Client: The site on our target, the RelE toxin from Phyllobacterium zundukense, mixes greasy and aromatic side chains with charged and polar ones, mostly on helices. How does a nanobody cover the former while satisfying the latter?

The target sequence is MKQLKFLGDSIKRLRDFPAFARQDAGYQLDKVQRGEEPDDYKPMPSISRGVAEIRIWDDSGTYRLIYTAKMPDAVCVLSVFQKKTQTTRAQEIRLA

The starting nanobody is QVQLQESGGGLVQAGGSLRLSCAASGSIFSDDDNGWYRQAPGKQRELLASITDDDKTTYADSVKDRFTISRDNAKNTVYLQINSLKPEDTAVYYCNSLVLREDGTLEIYWGQGTQVTVSS

Predicted structure:
Amino acid sequence: MKQLKFLGDSIKRLRDFPAFARQDAGYQLDKVQRGEEPDDYKPMPSISRGVAEIRIWDDSGTYRLIYTAKMPDAVCVLSVFQKKTQTTRAQEIRLA
Amino acid sequence: QVQLQESGGGLVQAGGSLRLSCAASGSIFSDDDNGWYRQAPGKQRELLASITDDDKTTYADSVKDRFTISRDNAKNTVYLQINSLKPEDTAVYYCNSLVLREDGTLEIYWGQGTQVTVSS
């Protein structure tokens, strides 16, 4: 089971999700730690190979977690955001 | 750290009701989010309801008029009242406790599940 590492302010942003979205996000990250795929994800090769986006659907909006699990011992959460900030967050992910 | 056990499942006729219980045990009292999920054979586990440490509740659209999550902190137990049951509600029901610590540790604890079977 891989360790989970949150880069930058991603842990704080995850805590700020609505509770339903936070529950789902936690469940999806737990699956990735165990070597399973999230229920709804998209590879993000434009950022880097091995990077993907978990998609979280909620009544308040859609949420994204950008992560990589290419390391054998860790899952790194690179960015966490709501879709409305997607463009800004994508640029921030590349600077990370 | 936390052990969870679901109970209250069983066989029930369509239109019936059940109350599922999720008892936590261990030395650490939960200040965490709790959730109820279900998983039917061959399907993905789906989130049904959540309750925060300050008792704010949220539900999946598919169940929000029929299911009620609640918590009794004195008994360290979370409940899911499931009403107006339909055959498509047949599944194993799981509770969890989600802990997101300041050091970046995410811990999720699952119960073993309780089977709910709704006959037509």

Consultant: All structures and binding changes here come from computation rather than experiment. Numbering is sequential along each chain, not by an antibody scheme. Initially, the binder's CDR3 lies across target L4 through D30, while its framework meets target F20, Q23 and Y27. Each candidate is compared with the reference, the best design so far.

Client: Binder D33 forms a salt bridge with target R22, and T58 rests on target F20. Are D33H and T58I likely to strengthen binding?

Consultant: No, they probably weaken it greatly, and no reliable pose emerges. Losing the negative charge opposite R22 is a plausible cause, though both substitutions may contribute.

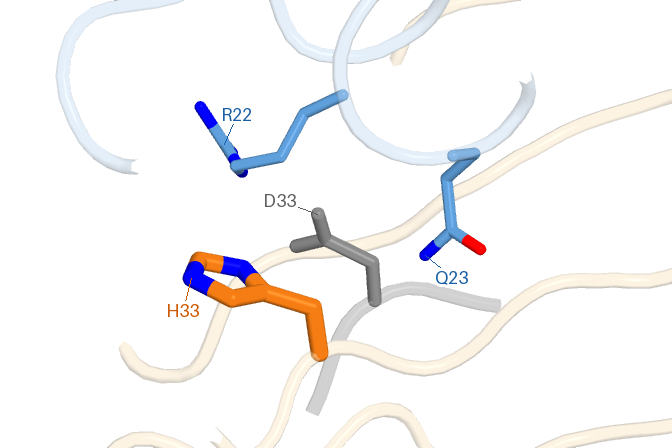
D33H near target R22 and Q23, with the old side chain gray, the new one orange and target residues blue. Throughout, dashed lines are the polar contacts of just the one model drawn; some don't hold up in repeat predictions, and the text doesn't count them.

Client: Binder S50 grazes target A19, F20 and Q23; L106 contacts target L4, G26 and L29. Do S50D and L106I improve binding, or are they a liability?

Consultant: They're a predicted liability. D50 presses against target A19 and Q23, while I106 meets target L4 and F6. Burying a carboxylate without a positive partner could be costly.

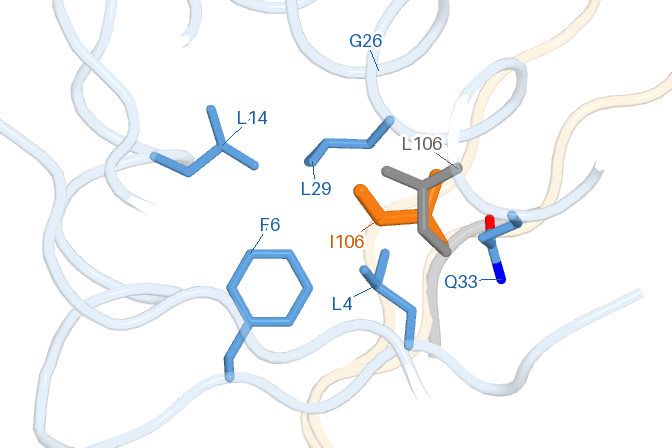
L106I with target L4, F6, G26 and L29.

Client: Binder I108 sits against target D30. Does I108R, with L106Y at the leucine just discussed, reduce affinity?

Consultant: Yes, predicted affinity falls sharply. Y106 touches target L4 and F6, but R108 meets target G26 and forms no salt bridge with D30. The extra bulk may fit poorly.

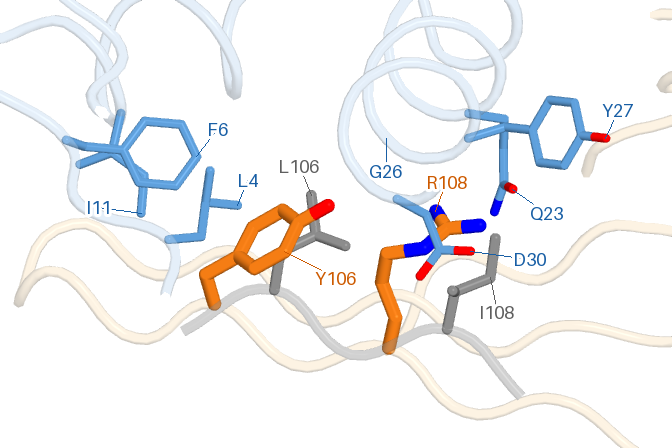
L106Y and I108R with target L4, F6, G26 and D30.

Client: Binder G35 and Y59 only brush target Q23 and F20, respectively. Do G35R and Y59I favour binding or disfavour it?

Consultant: They strongly disfavour it in the prediction, leaving no dependable pose. There may be little room for a side chain at 35.

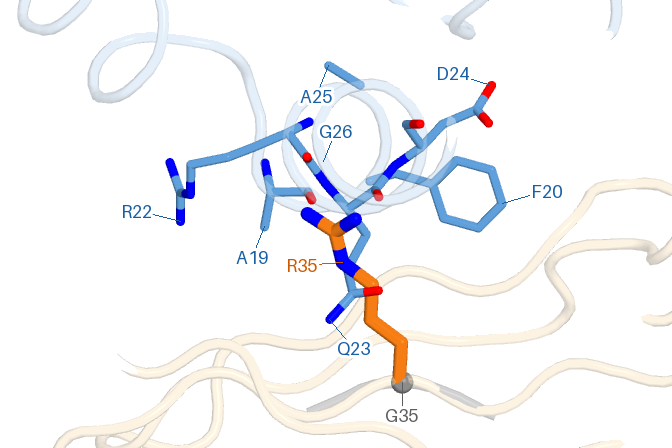
G35R, laid onto the earlier design's pose, near target R22 and Q23.

Client: Binder L98 lies on target Q23 and G26, and T58 on F20. Do T58H and L98Y cost us anything?

Consultant: Yes, some predicted binding is lost. H58 keeps the contact with target F20, and Y98 adds a hydrogen bond to target R22's backbone. These contacts don't explain the decline.

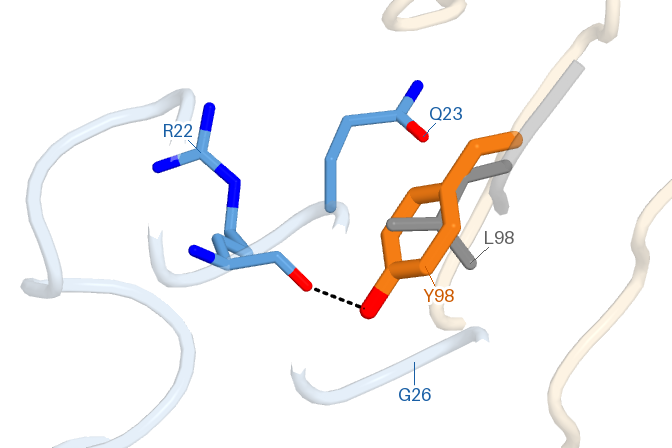
L98Y with target R22, Q23 and G26.

Client: Are T58L and I108H, at the positions facing target F20 and D30, likely to strengthen binding?

Consultant: No, they probably weaken it considerably. L58 covers target A19 and F20, and H108 hydrogen-bonds to target G26's backbone. Binder L100 loses target F6, however, and L106 trades G26 for F6, so CDR3 may be seated less well.

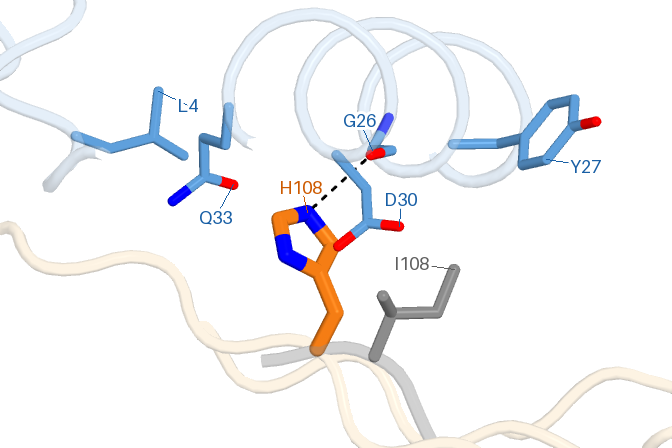
I108H with target G26, Y27 and D30.

Client: Binder E102 skims target R15, as G35 does Q23. Do G35D and E102G improve binding, or are they a liability?

Consultant: They're a severe predicted liability, with no trustworthy pose. Crowding at 35 or a floppier CDR3 could be responsible.

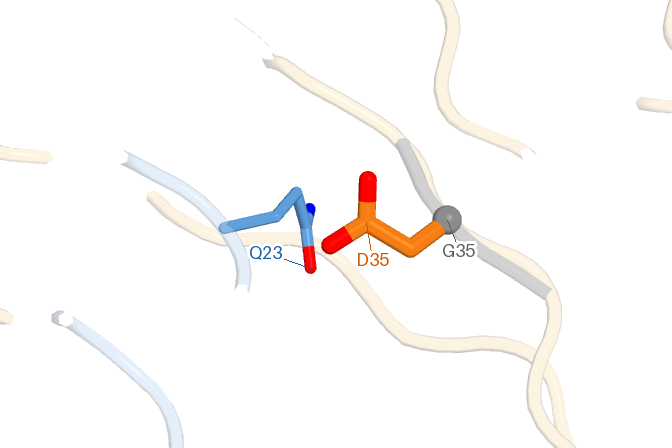
G35D, laid onto the earlier design's pose, beside target Q23.

Client: Binder S50 and L98 both border target Q23. Do S50D and L98I reduce affinity?

Consultant: Yes, expected affinity drops steeply, and the pose is uncertain. Aspartate again looks suspect, and isoleucine's branching near the backbone might add strain.

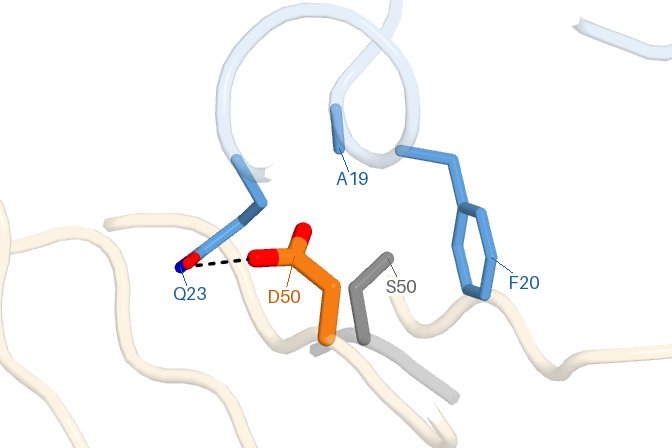
S50D with target A19, F20 and Q23.

Client: Do G35N, beside target Q23, and I108S, replacing the contact with target D30, favour binding or disfavour it?

Consultant: The model strongly disfavours them and finds no convincing pose. Serine offers less packing surface, and every replacement of G35 so far accompanies a large loss, though never alone.

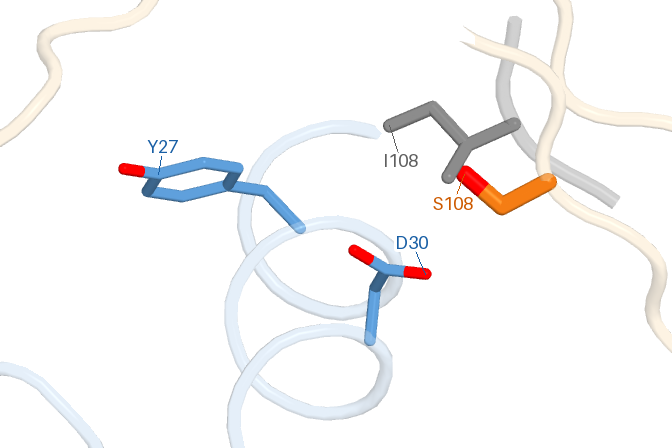
I108S with target Y27 and D30.

Client: Binder G104 lies lightly against target L4, F6 and I11, and S50 against A19, F20 and Q23. Do S50H and G104F cost us anything?

Consultant: Yes, much predicted binding is lost, along with a credible pose. Either ring could be too large for its space.

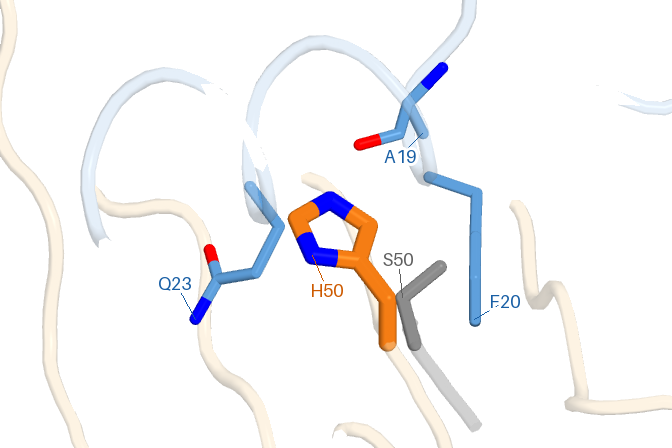
S50H with target A19, F20 and Q23.

Client: Take S50, near target Q23, and L106, on target L4, G26 and L29. Are S50T and L106I likely to strengthen binding?

Consultant: No, they're probably neutral, so the reference stands. T50 contacts target F20 and Q23, and I106 again meets L4 and F6. Only position 50 differs from the earlier S50D and L106I candidate, suggesting that it suits a small hydroxyl better than a charge.

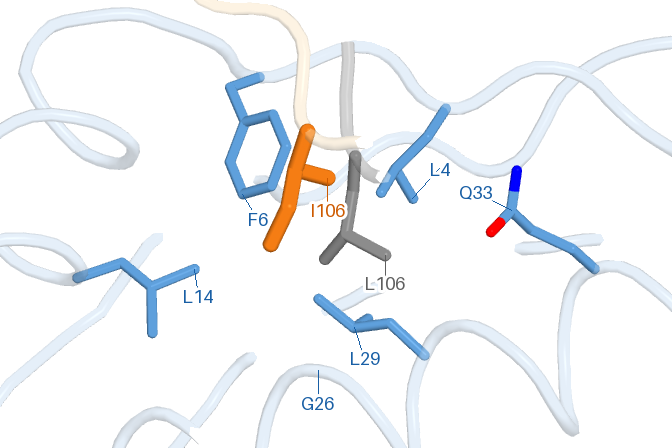
L106I with target L4, F6, G26 and L29.

Client: Binder L98 covers target Q23 and G26, and I108 covers D30. Do L98H and I108N improve binding, or are they a liability?

Consultant: They're a major liability in the model, which cannot place the binder reliably. Losing both aliphatic side chains may undermine packing along the helix.

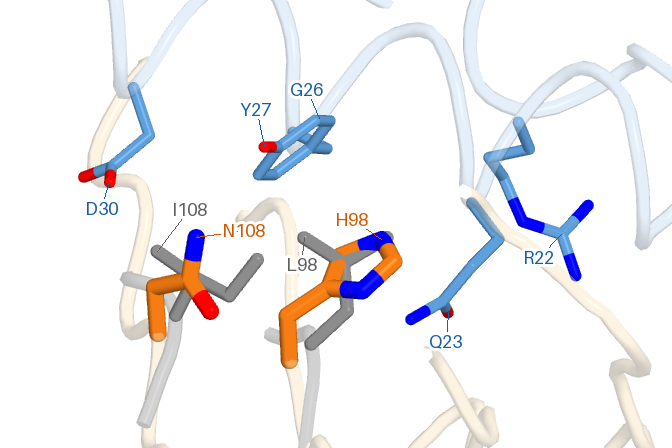
L98H and I108N with target Q23, G26 and D30.

Client: Do L98R, over target Q23 and G26, and G104P, at the edge of target L4, F6 and I11, reduce affinity?

Consultant: Yes, computed affinity plunges, with no settled pose. Arginine would bring positive charge near target R22, and proline could distort the loop.

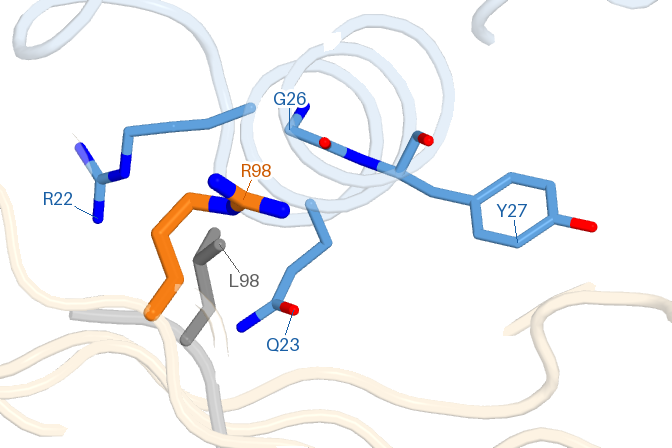
L98R with target R22, Q23 and G26.

Client: Back at the residues on target Q23, G26 and D30, do L98Y and I108N favour binding or disfavour it?

Consultant: They're predicted to disfavour it heavily, and the pose is unresolved. L98Y fares less badly alongside T58H, which casts suspicion on I108N.

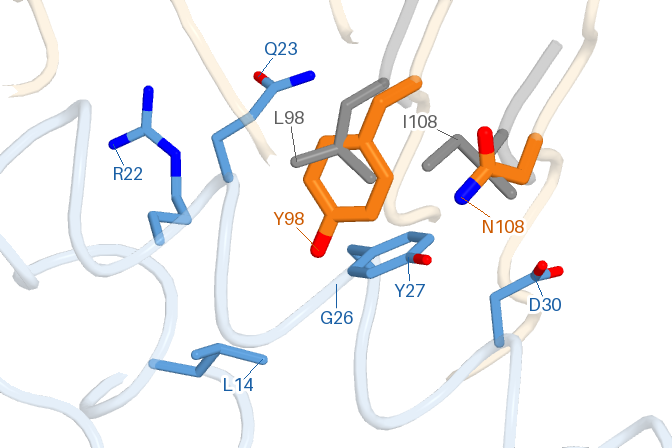
L98Y and I108N with target R22, Q23, G26 and D30.

Client: Binder L100 contacts target F6, I11, L14 and R15, with a backbone hydrogen bond to R15; L98 contacts Q23 and G26. Do L98Q and L100Y cost us anything?

Consultant: No, predicted binding gains greatly, and this becomes the reference. Q98 keeps leucine's contacts and hydrogen-bonds to target Q23's backbone. Y100 rests on just I11 and R15, while binder Y37 and S50 now pack against Q23, and T52 against A19. A slim, neutral amide may seat the helix better, but neither substitution can claim the gain alone.

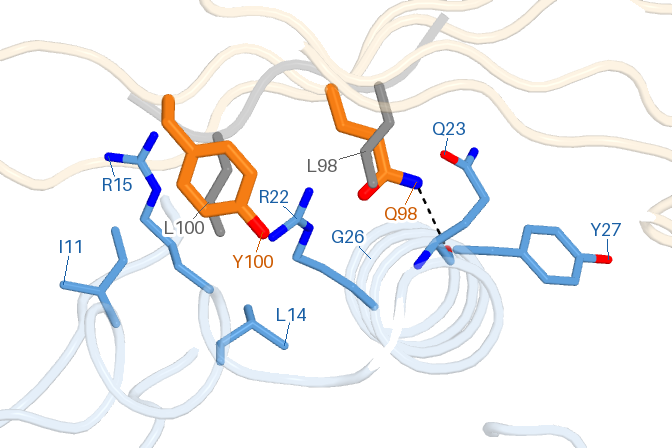
L98Q and L100Y with target I11, R15, Q23 and G26.

Client: Now binder Y100 touches target I11 and R15, and L106 touches L4 and F6. Are Y100W and L106N likely to strengthen binding?

Consultant: No, they probably weaken it greatly, so we keep the reference. W100 spreads from target L4 to L29, and binder E102 gains a salt bridge with R15, but N106 merely grazes G26. Losing leucine's hydrophobic contact may outweigh those additions, or tryptophan may be too bulky.

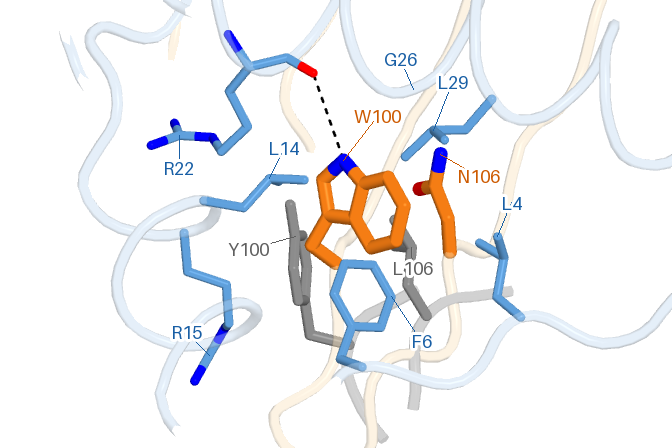
Y100W and L106N with target L4, F6, R15 and L29.

Client: Binder I28 has no lasting target contact, and T58 lies on target F20. Do I28V and T58G improve binding, or are they a liability?

Consultant: They improve predicted binding and are carried forward. V28 remains out of contact, and G58 only brushes target A19 and F20. Binder S50 now hydrogen-bonds to both those backbones, and D53 forms a salt bridge with target R22. Removing bulk may let CDR2 approach, consistent with the losses in candidates enlarging 58, although I28V could contribute.

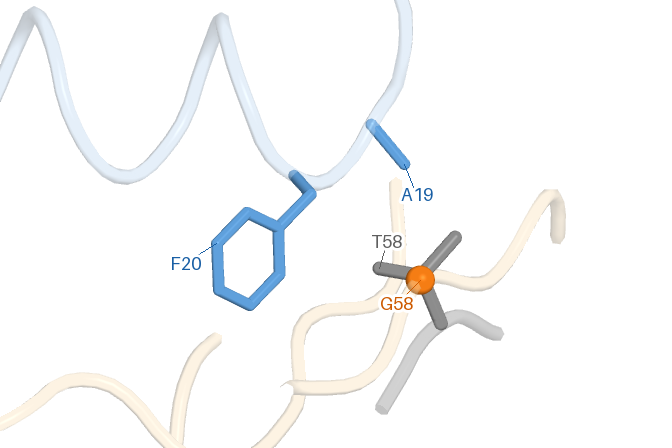
T58G with target A19 and F20.

Client: Which design is best overall?

Consultant: The one carrying I28V, T58G, L98Q and L100Y. It has a confidently modelled interface and is predicted to bind far better than the start.

Its sequence is QVQLQESGGGLVQAGGSLRLSCAASGSVFSDDDNGWYRQAPGKQRELLASITDDDKTGYADSVKDRFTISRDNAKNTVYLQINSLKPEDTAVYYCNSQVYREDGTLEIYWGQGTQVTVSS

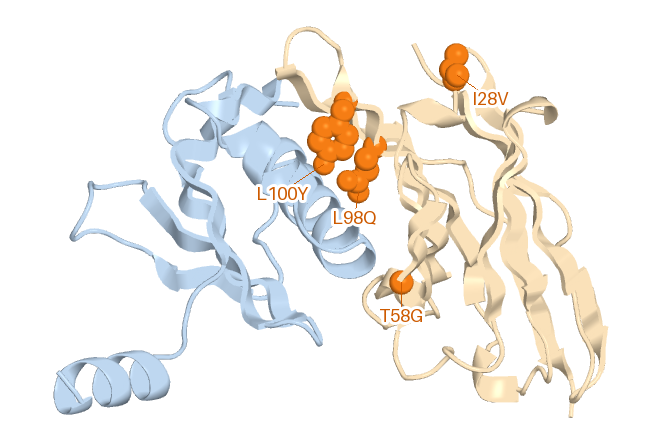
The final complex, with the target pale blue, the binder pale orange and side chains differing from the start as orange spheres.

Client: What does this target want from a binder?

Consultant: The predictions favour neutral hydrogen-bonding groups around target Q23, supplied by binder Y37, N96 and Q98. Binder D33 and D53 offer carboxylates to target R22, with D53 also reaching R15. Hydrophobic cover comes from binder L47 on target F20, Y100 on I11, L106 on L4 and F6, I108 on G26 and D30, and W110 on Y27. Near target A19 and F20, small residues look best: serine or threonine at 50, glycine at 58.

Since substitutions come in pairs, the warnings are tentative: avoid replacing binder G35 or G104, putting charge or a ring at 50, or making 106 or 108 polar. Extra contacts alone don't ensure better predicted binding.